The target is a DUF1657 domain-containing protein: MTVQSDLKKALASAQSALGSYSTFAESTQDQSAKQMFQQMAQDMQRHIDQLNSRLSYIEKNNPLNQQ

The starting binder is a nanobody, numbered sequentially along its chain: QVQLVESGGGLVQAGGSLRLSCAASGSSISTRYVGWYRQAPGKQRELVAAIIGDRSPQYADSVKGRFTLSRDNAKNTVYLQMNSLKPEDTAVYYCNVIADGWYWGQGTQVTVSS

Backbone model:
């Protein structure tokens, strides 16, 4: 229905992936895989930041939300 | 750059409680991964609890039911309420935030005496 709804769903998915990668980074003993998961967690946090920035913009600048 | 300050550590008898705080500056934590880790002497650092944005916190099996992670967005601060403390919980506790990298605080010592 709304771009806001789609962004919230994407946010939930990114948060789930972040949780998984952070867990894998903690639990794996292979140092190269550990570094890979650490980087993947950073990437997902960057996606989360972008999604939240867009949601904040929409909330502040959507005239329909101001009514 | 994110800066993290942990506090609330100390000496407590087994069965006691402590509340740790992690105050962040330089970036909002309301939407970020915030984790509590601990490292005992001679051991590897391990995850204790983590929260991502407004999702329910996740806990290590060794602390489930005893520790509770919460967040106060107005103070940009995350708390770890530690109940029913055991000598095995003795460690330096570190707060971690993921932003453009992994950021760590200086740590706060928790010592649980038997």
């Amino acid at each position: 229905m709304t771009v806001q709804s789609d962004l919230k769903k994407a946010l939930a998915s990114a948060q789930s992936a972040l949780g998984s990668y952070s867990t894998f980074a903690e639990s794996t003993q292979d140092q190269s895989a550990k570094q890979m998961f650490q980087q993947m967690a950073q990437d997902m946090q960057r996606h989360i930041d972008q999604l939240n920035s867009r949601l904040s913009y929409i909330e502040k600048n959507n005239p329909l939300n101001q009514q | 750059q994110v800066q993290l300050v942990e506090s609330g550590g100390g000496l407590v008898q087994a069965g006691g409680s402590l509340r740790l705080s992690c105050a962040a500056s330089g970036s909002s934590i309301s939407t970020r991964y915030v984790g509590w880790y601990r490292q005992a002497p001679g051991k590897q650092r391990e995850l204790v609890a983590a929260i991502i944005g407004d999702r329910s916190p996740q806990y290590a099996d060794s602390v489930k039911g005893r520790f509770t992670l919460s967040r106060d967005n107005a103070k940009n601060t995350v708390y770890l309420q530690m109940n029913s403390l055991k000598p095995e919980d003795t460690a330096v506790y570190y707060c971690n935030v993921i932003a453009d990298g992994w950021y760590w605080g200086q740590g706060t010592q928790v010592t649980v005496s038997s």

All structures and binding outcomes here are computed, and none has been tested by experiment.

## Variant 1: Y33F and A99P

The binder bearing Y33F and A99P is predicted to engage the target less tightly than its parent, the starting design. In the parent, CDR1 residue Y33 rests against target L18 and S22 and hydrogen-bonds through its backbone to target Q45, while A99 in CDR3 grazes target Q42 and Q45. The variant has no reliable pose, so its contacts cannot show which edit is responsible.

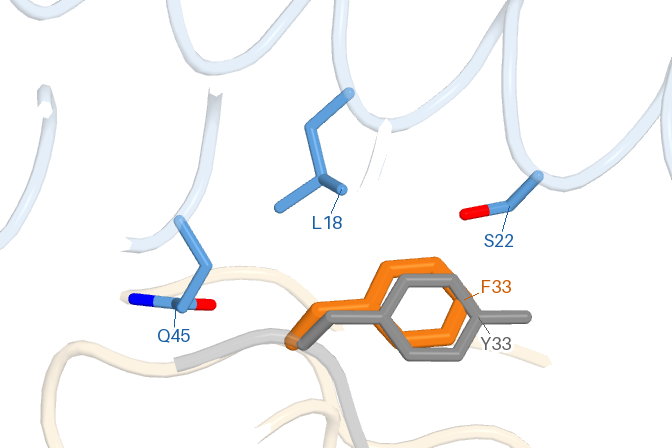
Y33F near target L18, S22 and Q45, with the old side chain gray, the new one orange and target residues blue. In every panel, a dashed line is a polar contact in that particular model; some don't hold up in repeat predictions, and the text doesn't count them.

## Variant 2: Y33F

With Y33F alone, the binder is expected to bind about as tightly, and the parent stays. Phenylalanine keeps the contacts with target L18 and S22 and the backbone bond to Q45, so the tyrosine hydroxyl appears dispensable. This points to A99P as the earlier problem, perhaps because proline constrains the CDR3 backbone.

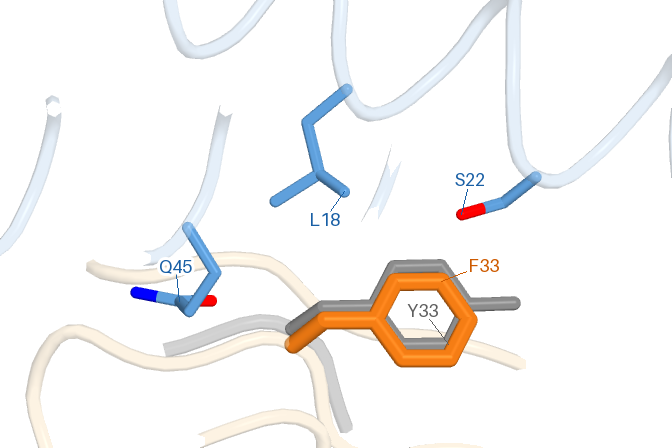
Y33F with target L18, S22 and Q45.

## Variant 3: D54S and I98T

Variant D54S/I98T is predicted to be affinity-lowering. In the parent, CDR2 residue D54 has no stable contact, whereas I98 in CDR3 lies against target A41, Q42 and Q45. The smaller, more polar threonine may cover that patch less well, but the pose is uncertain and neither edit is tested alone.

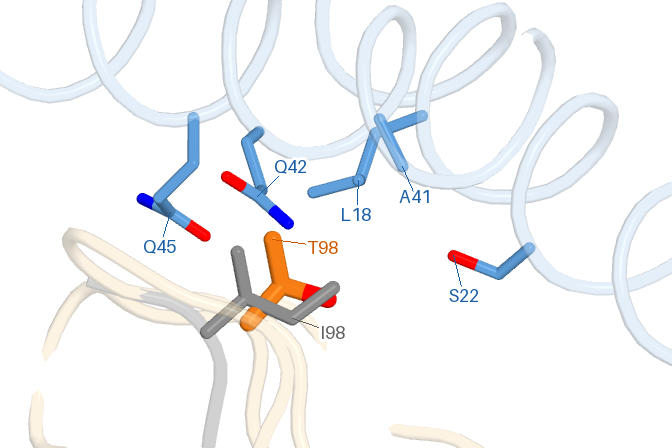
I98T with target L18, S22, A41, Q42 and Q45.

## Variant 4: Y33I and R55Q

The binder bearing Y33I and R55Q is modelled as engaging less tightly than the parent. The edits remove the ring beside target L18 and S22 and shorten and neutralize the CDR2 side chain that leans on target Q15. Either could matter, and no dependable pose emerges to separate them.

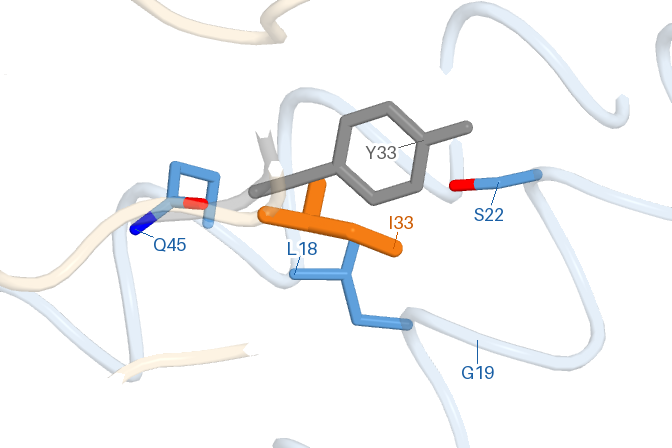
Y33I with target L18, G19, S22 and Q45.

## Variant 5: Y33I and R55L

With Y33I and R55L, the binder is expected to bind far less tightly, and its placement is again unresolved. Only position 55 differs from the previous variant, suggesting that nonpolar leucine suits the surroundings of target Q15 even less than glutamine does.

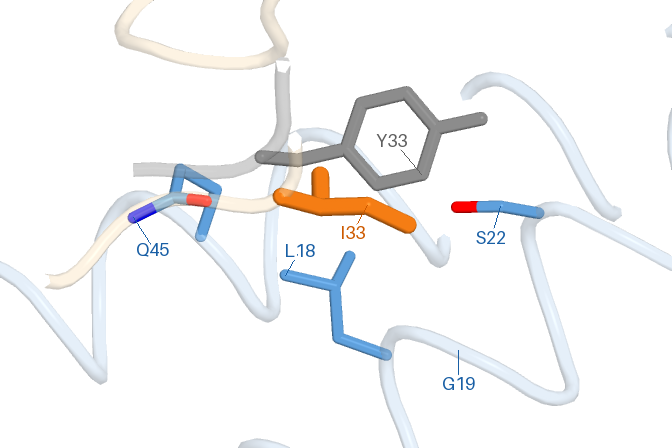
Y33I beside target L18, G19, S22 and Q45.

## Variant 6: S28D and G101N

Variant S28D/G101N is predicted to be affinity-enhancing and becomes the parent. Position 28 in CDR1 has no lasting target contact before or after, and position 101 in CDR3 only brushes target Q42 as either residue. The contacts do not explain the gain.

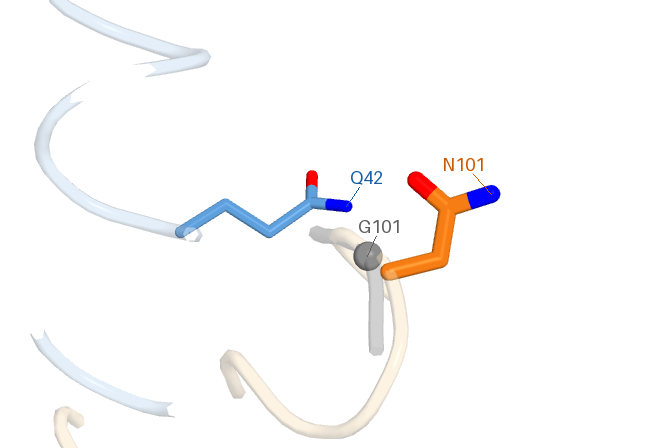
G101N with target Q42.

## Variant 7: Y33W

The binder bearing Y33W is predicted to engage more tightly than the parent and replaces it. Tryptophan retains the contacts with target L18 and S22 and the backbone bond to Q45, and also reaches G19. Glycine leaves an open spot on a helix, which a broad ring plausibly covers well. Nearby, binder I52 trades target L18 for I48, and binder Q58 gains a hydrogen bond to target T23.

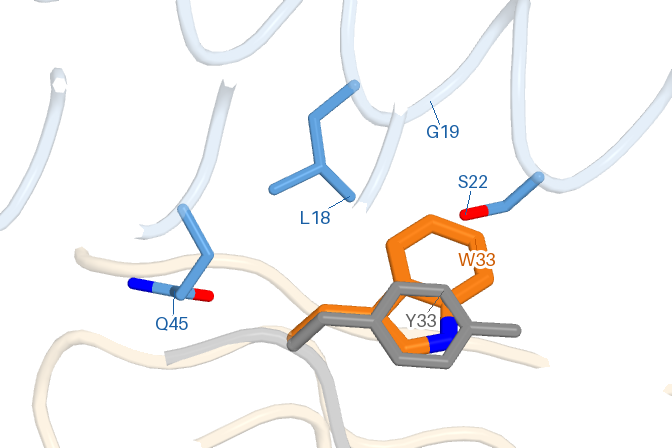
Y33W with target L18, G19, S22 and Q45.

## Variant 8: S56P and D100G

With S56P and D100G, the binder is expected to bind more tightly, and both edits are carried forward. Position 56 in CDR2 still makes no steady contact, and position 100 in CDR3 keeps its backbone hydrogen bond to target Q42. Binder W33 and W102 lose their contacts with target G19 and S22, respectively. The contacts offer no reason for the improvement, though proline and glycine may favor useful loop shapes.

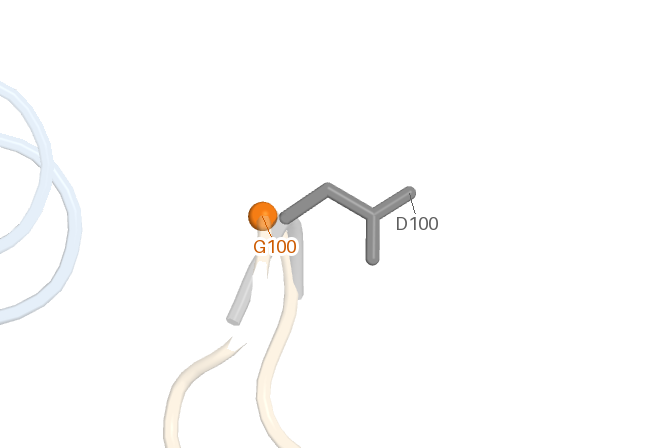
D100G, with no target residue close enough to be drawn.

## Variant 9: R55Y and G100Y

Variant R55Y/G100Y is predicted to be strongly affinity-lowering. Y55 lies against target Q15 and S16, as the parent's arginine does, and adds a hydrogen bond to S16. Y100 preserves the backbone bond to target Q42. The contacts thus leave the drop unexplained; losing arginine's charge or glycine's flexibility might outweigh the added bond.

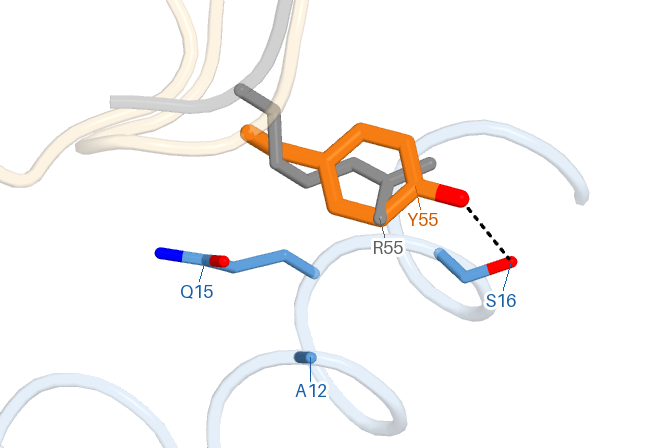
R55Y with target A12, Q15 and S16.

## Variant 10: G53D and R55G

The binder bearing G53D and R55G is modelled as engaging far less tightly than the parent. In CDR2, G53 only skims target Q15, whereas D53 hydrogen-bonds to Q15 and N52. However, G55 gives up arginine's contacts with target Q15 and S16. Binder T31 also leaves target N52 and binder Q58 loses its bond to T23, although the two tryptophans regain target G19 and S22. The lost contacts, or the shift toward negative charge, may outweigh the new bonds.

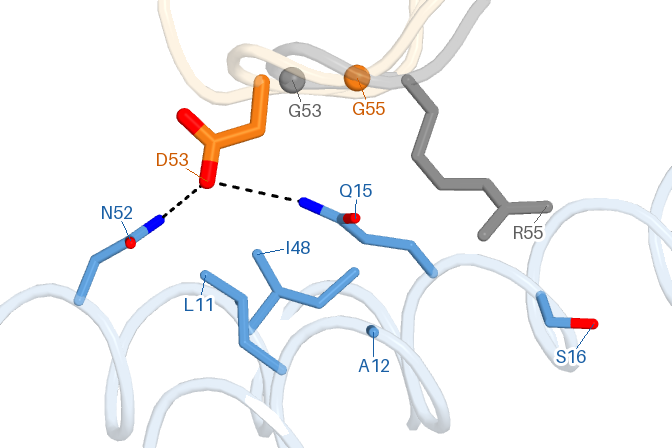
G53D and R55G with target L11, A12, Q15, S16, I48 and N52.

## Variant 11: W33I and W102M

With W33I and W102M, the binder is expected to bind much less tightly. In the parent, W33 covers target L18 and S22, while W102 in CDR3 lies along target Q38, A41 and Q42 and hydrogen-bonds to the Q38 backbone. Both replacements lack a broad ring, and methionine has no side-chain NH to donate. No trustworthy pose results, and the two losses cannot be weighed separately.

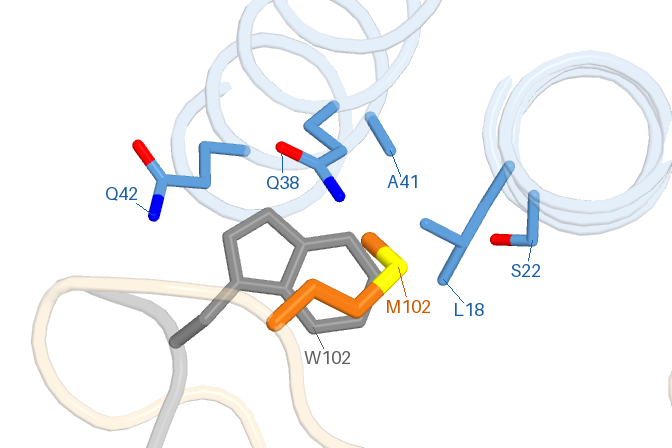
W102M with target L18, S22, Q38, A41 and Q42.

## Variant 12: T31L and R32L

Variant T31L/R32L is predicted to lower affinity sharply. In CDR1, L31 still touches target N52 but loses threonine's backbone bond to target Q45. L32 stays against Q45 but cannot form arginine's salt bridge with target D49. The tryptophans' renewed contacts with target G19 and S22 apparently do not compensate for these polar losses.

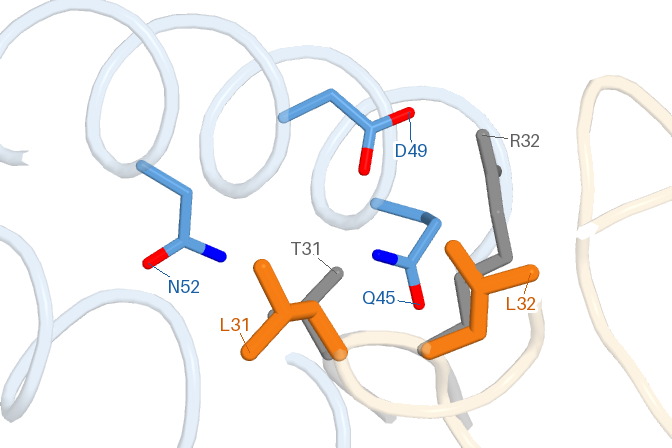
T31L and R32L with target Q45, D49 and N52.

## Variant 13: R32F

The binder bearing R32F is predicted to engage far less tightly than the parent, and it has no well-defined pose. This single edit isolates the importance of R32. Phenylalanine offers bulk for target Q45 but no charge for D49, so the salt bridge is the likely missing piece.

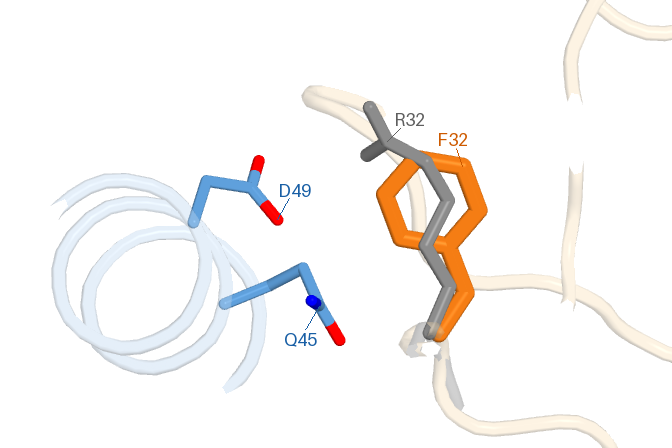
R32F with target Q45 and D49.

## Variant 14: T31S and R32P

With T31S and R32P, the binder is expected to bind far less tightly, and its position on the target is uncertain. Serine trims a methyl group from the residue beside target N52. Proline removes the partner for target D49 and may distort the backbone that bonds to target Q45. Losing R32 again could suffice to explain the result.

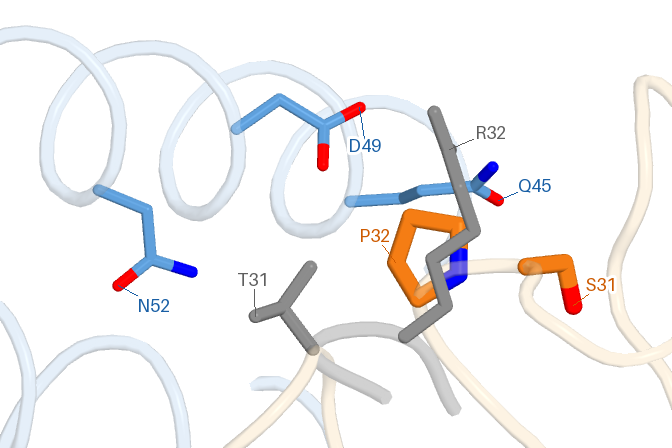
T31S and R32P with target Q45, D49 and N52.

## Variant 15: T31I and R55P

Variant T31I/R55P is predicted to be strongly affinity-lowering. I31 keeps both the backbone bond to target Q45 and the contact with N52. P55 loses hold of target Q15 and S16, and binder framework residue R45 loses its salt bridge with target E26. The contacts make R55P the likelier cause, though it is not isolated.

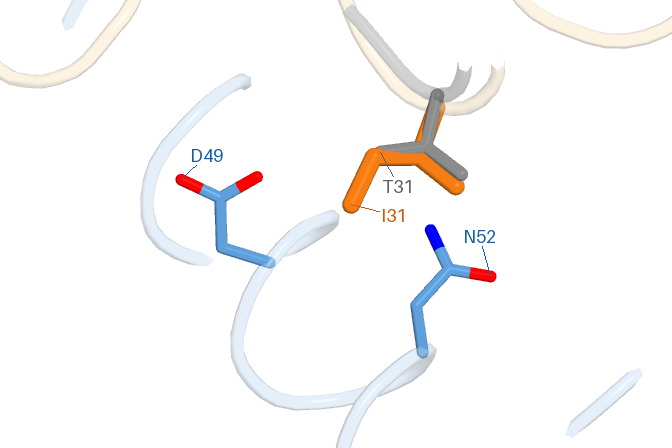
T31I with target D49 and N52.

## Variant 16: T31S and G53R

The binder bearing T31S and G53R is predicted to engage more tightly than the parent, and both edits are kept. S31 retains the backbone bond to target Q45 but lets go of N52. Where glycine scarcely met target Q15, R53 lies along L11 and Q15 and hydrogen-bonds to Q15 and N52. Arginine plausibly fits because its long stem covers nonpolar surface while its tip bonds to amides, although the edits may share the credit. Binder W33 and I52 also regain target G19 and L18, respectively, and binder D54 bonds to Q15.

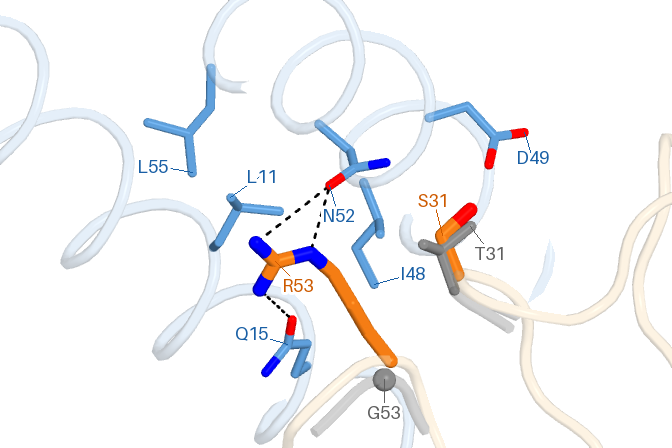
T31S and G53R with target L11, Q15, I48, D49, N52 and L55.

## What the target wants

The best design overall carries S28D, T31S, Y33W, G53R, S56P, D100G and G101N, and is predicted to bind far more tightly than the start, with a confidently modelled interface: QVQLVESGGGLVQAGGSLRLSCAASGSDISSRWVGWYRQAPGKQRELVAAIIRDRPPQYADSVKGRFTLSRDNAKNTVYLQMNSLKPEDTAVYYCNVIAGNWYWGQGTQVTVSS

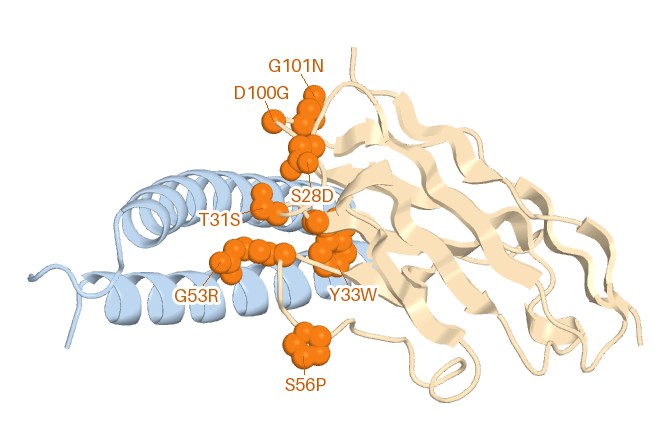
The final complex, with the target pale blue, the binder pale orange and the side chains that differ from the start as orange spheres.

The predictions favor a binder that lays rings and long polar side chains across the target's helices. The clearest evidence is in CDR1: arginine at 32 to pair with target D49, and an aromatic at 33, preferably tryptophan, over target L18, G19 and S22. Binder positions 31 and 33 hold target Q45 through their backbones.

In CDR2, the favored arrangement has I52 against target Q15, L18 and I48, with arginines at 53 and 55 around Q15. In CDR3, it has I98 and W102 over target A41 and Q42, with G100 bonding to Q42 through its backbone. These preferences are less certain, since they rest on paired edits or contacts alone. Binder framework residues complete the interface: Y37 and R45 meet target E26, and Q44 and Q58 bond to target Q29 and T23, respectively.

The predictions disfavor uncharged replacements for R32 and probably proline at 99. Every variant that replaces R55, puts isoleucine at 33, or alters I98 or W102 also fares worse, though always alongside another edit. An added hydrogen bond does not by itself ensure tighter predicted binding.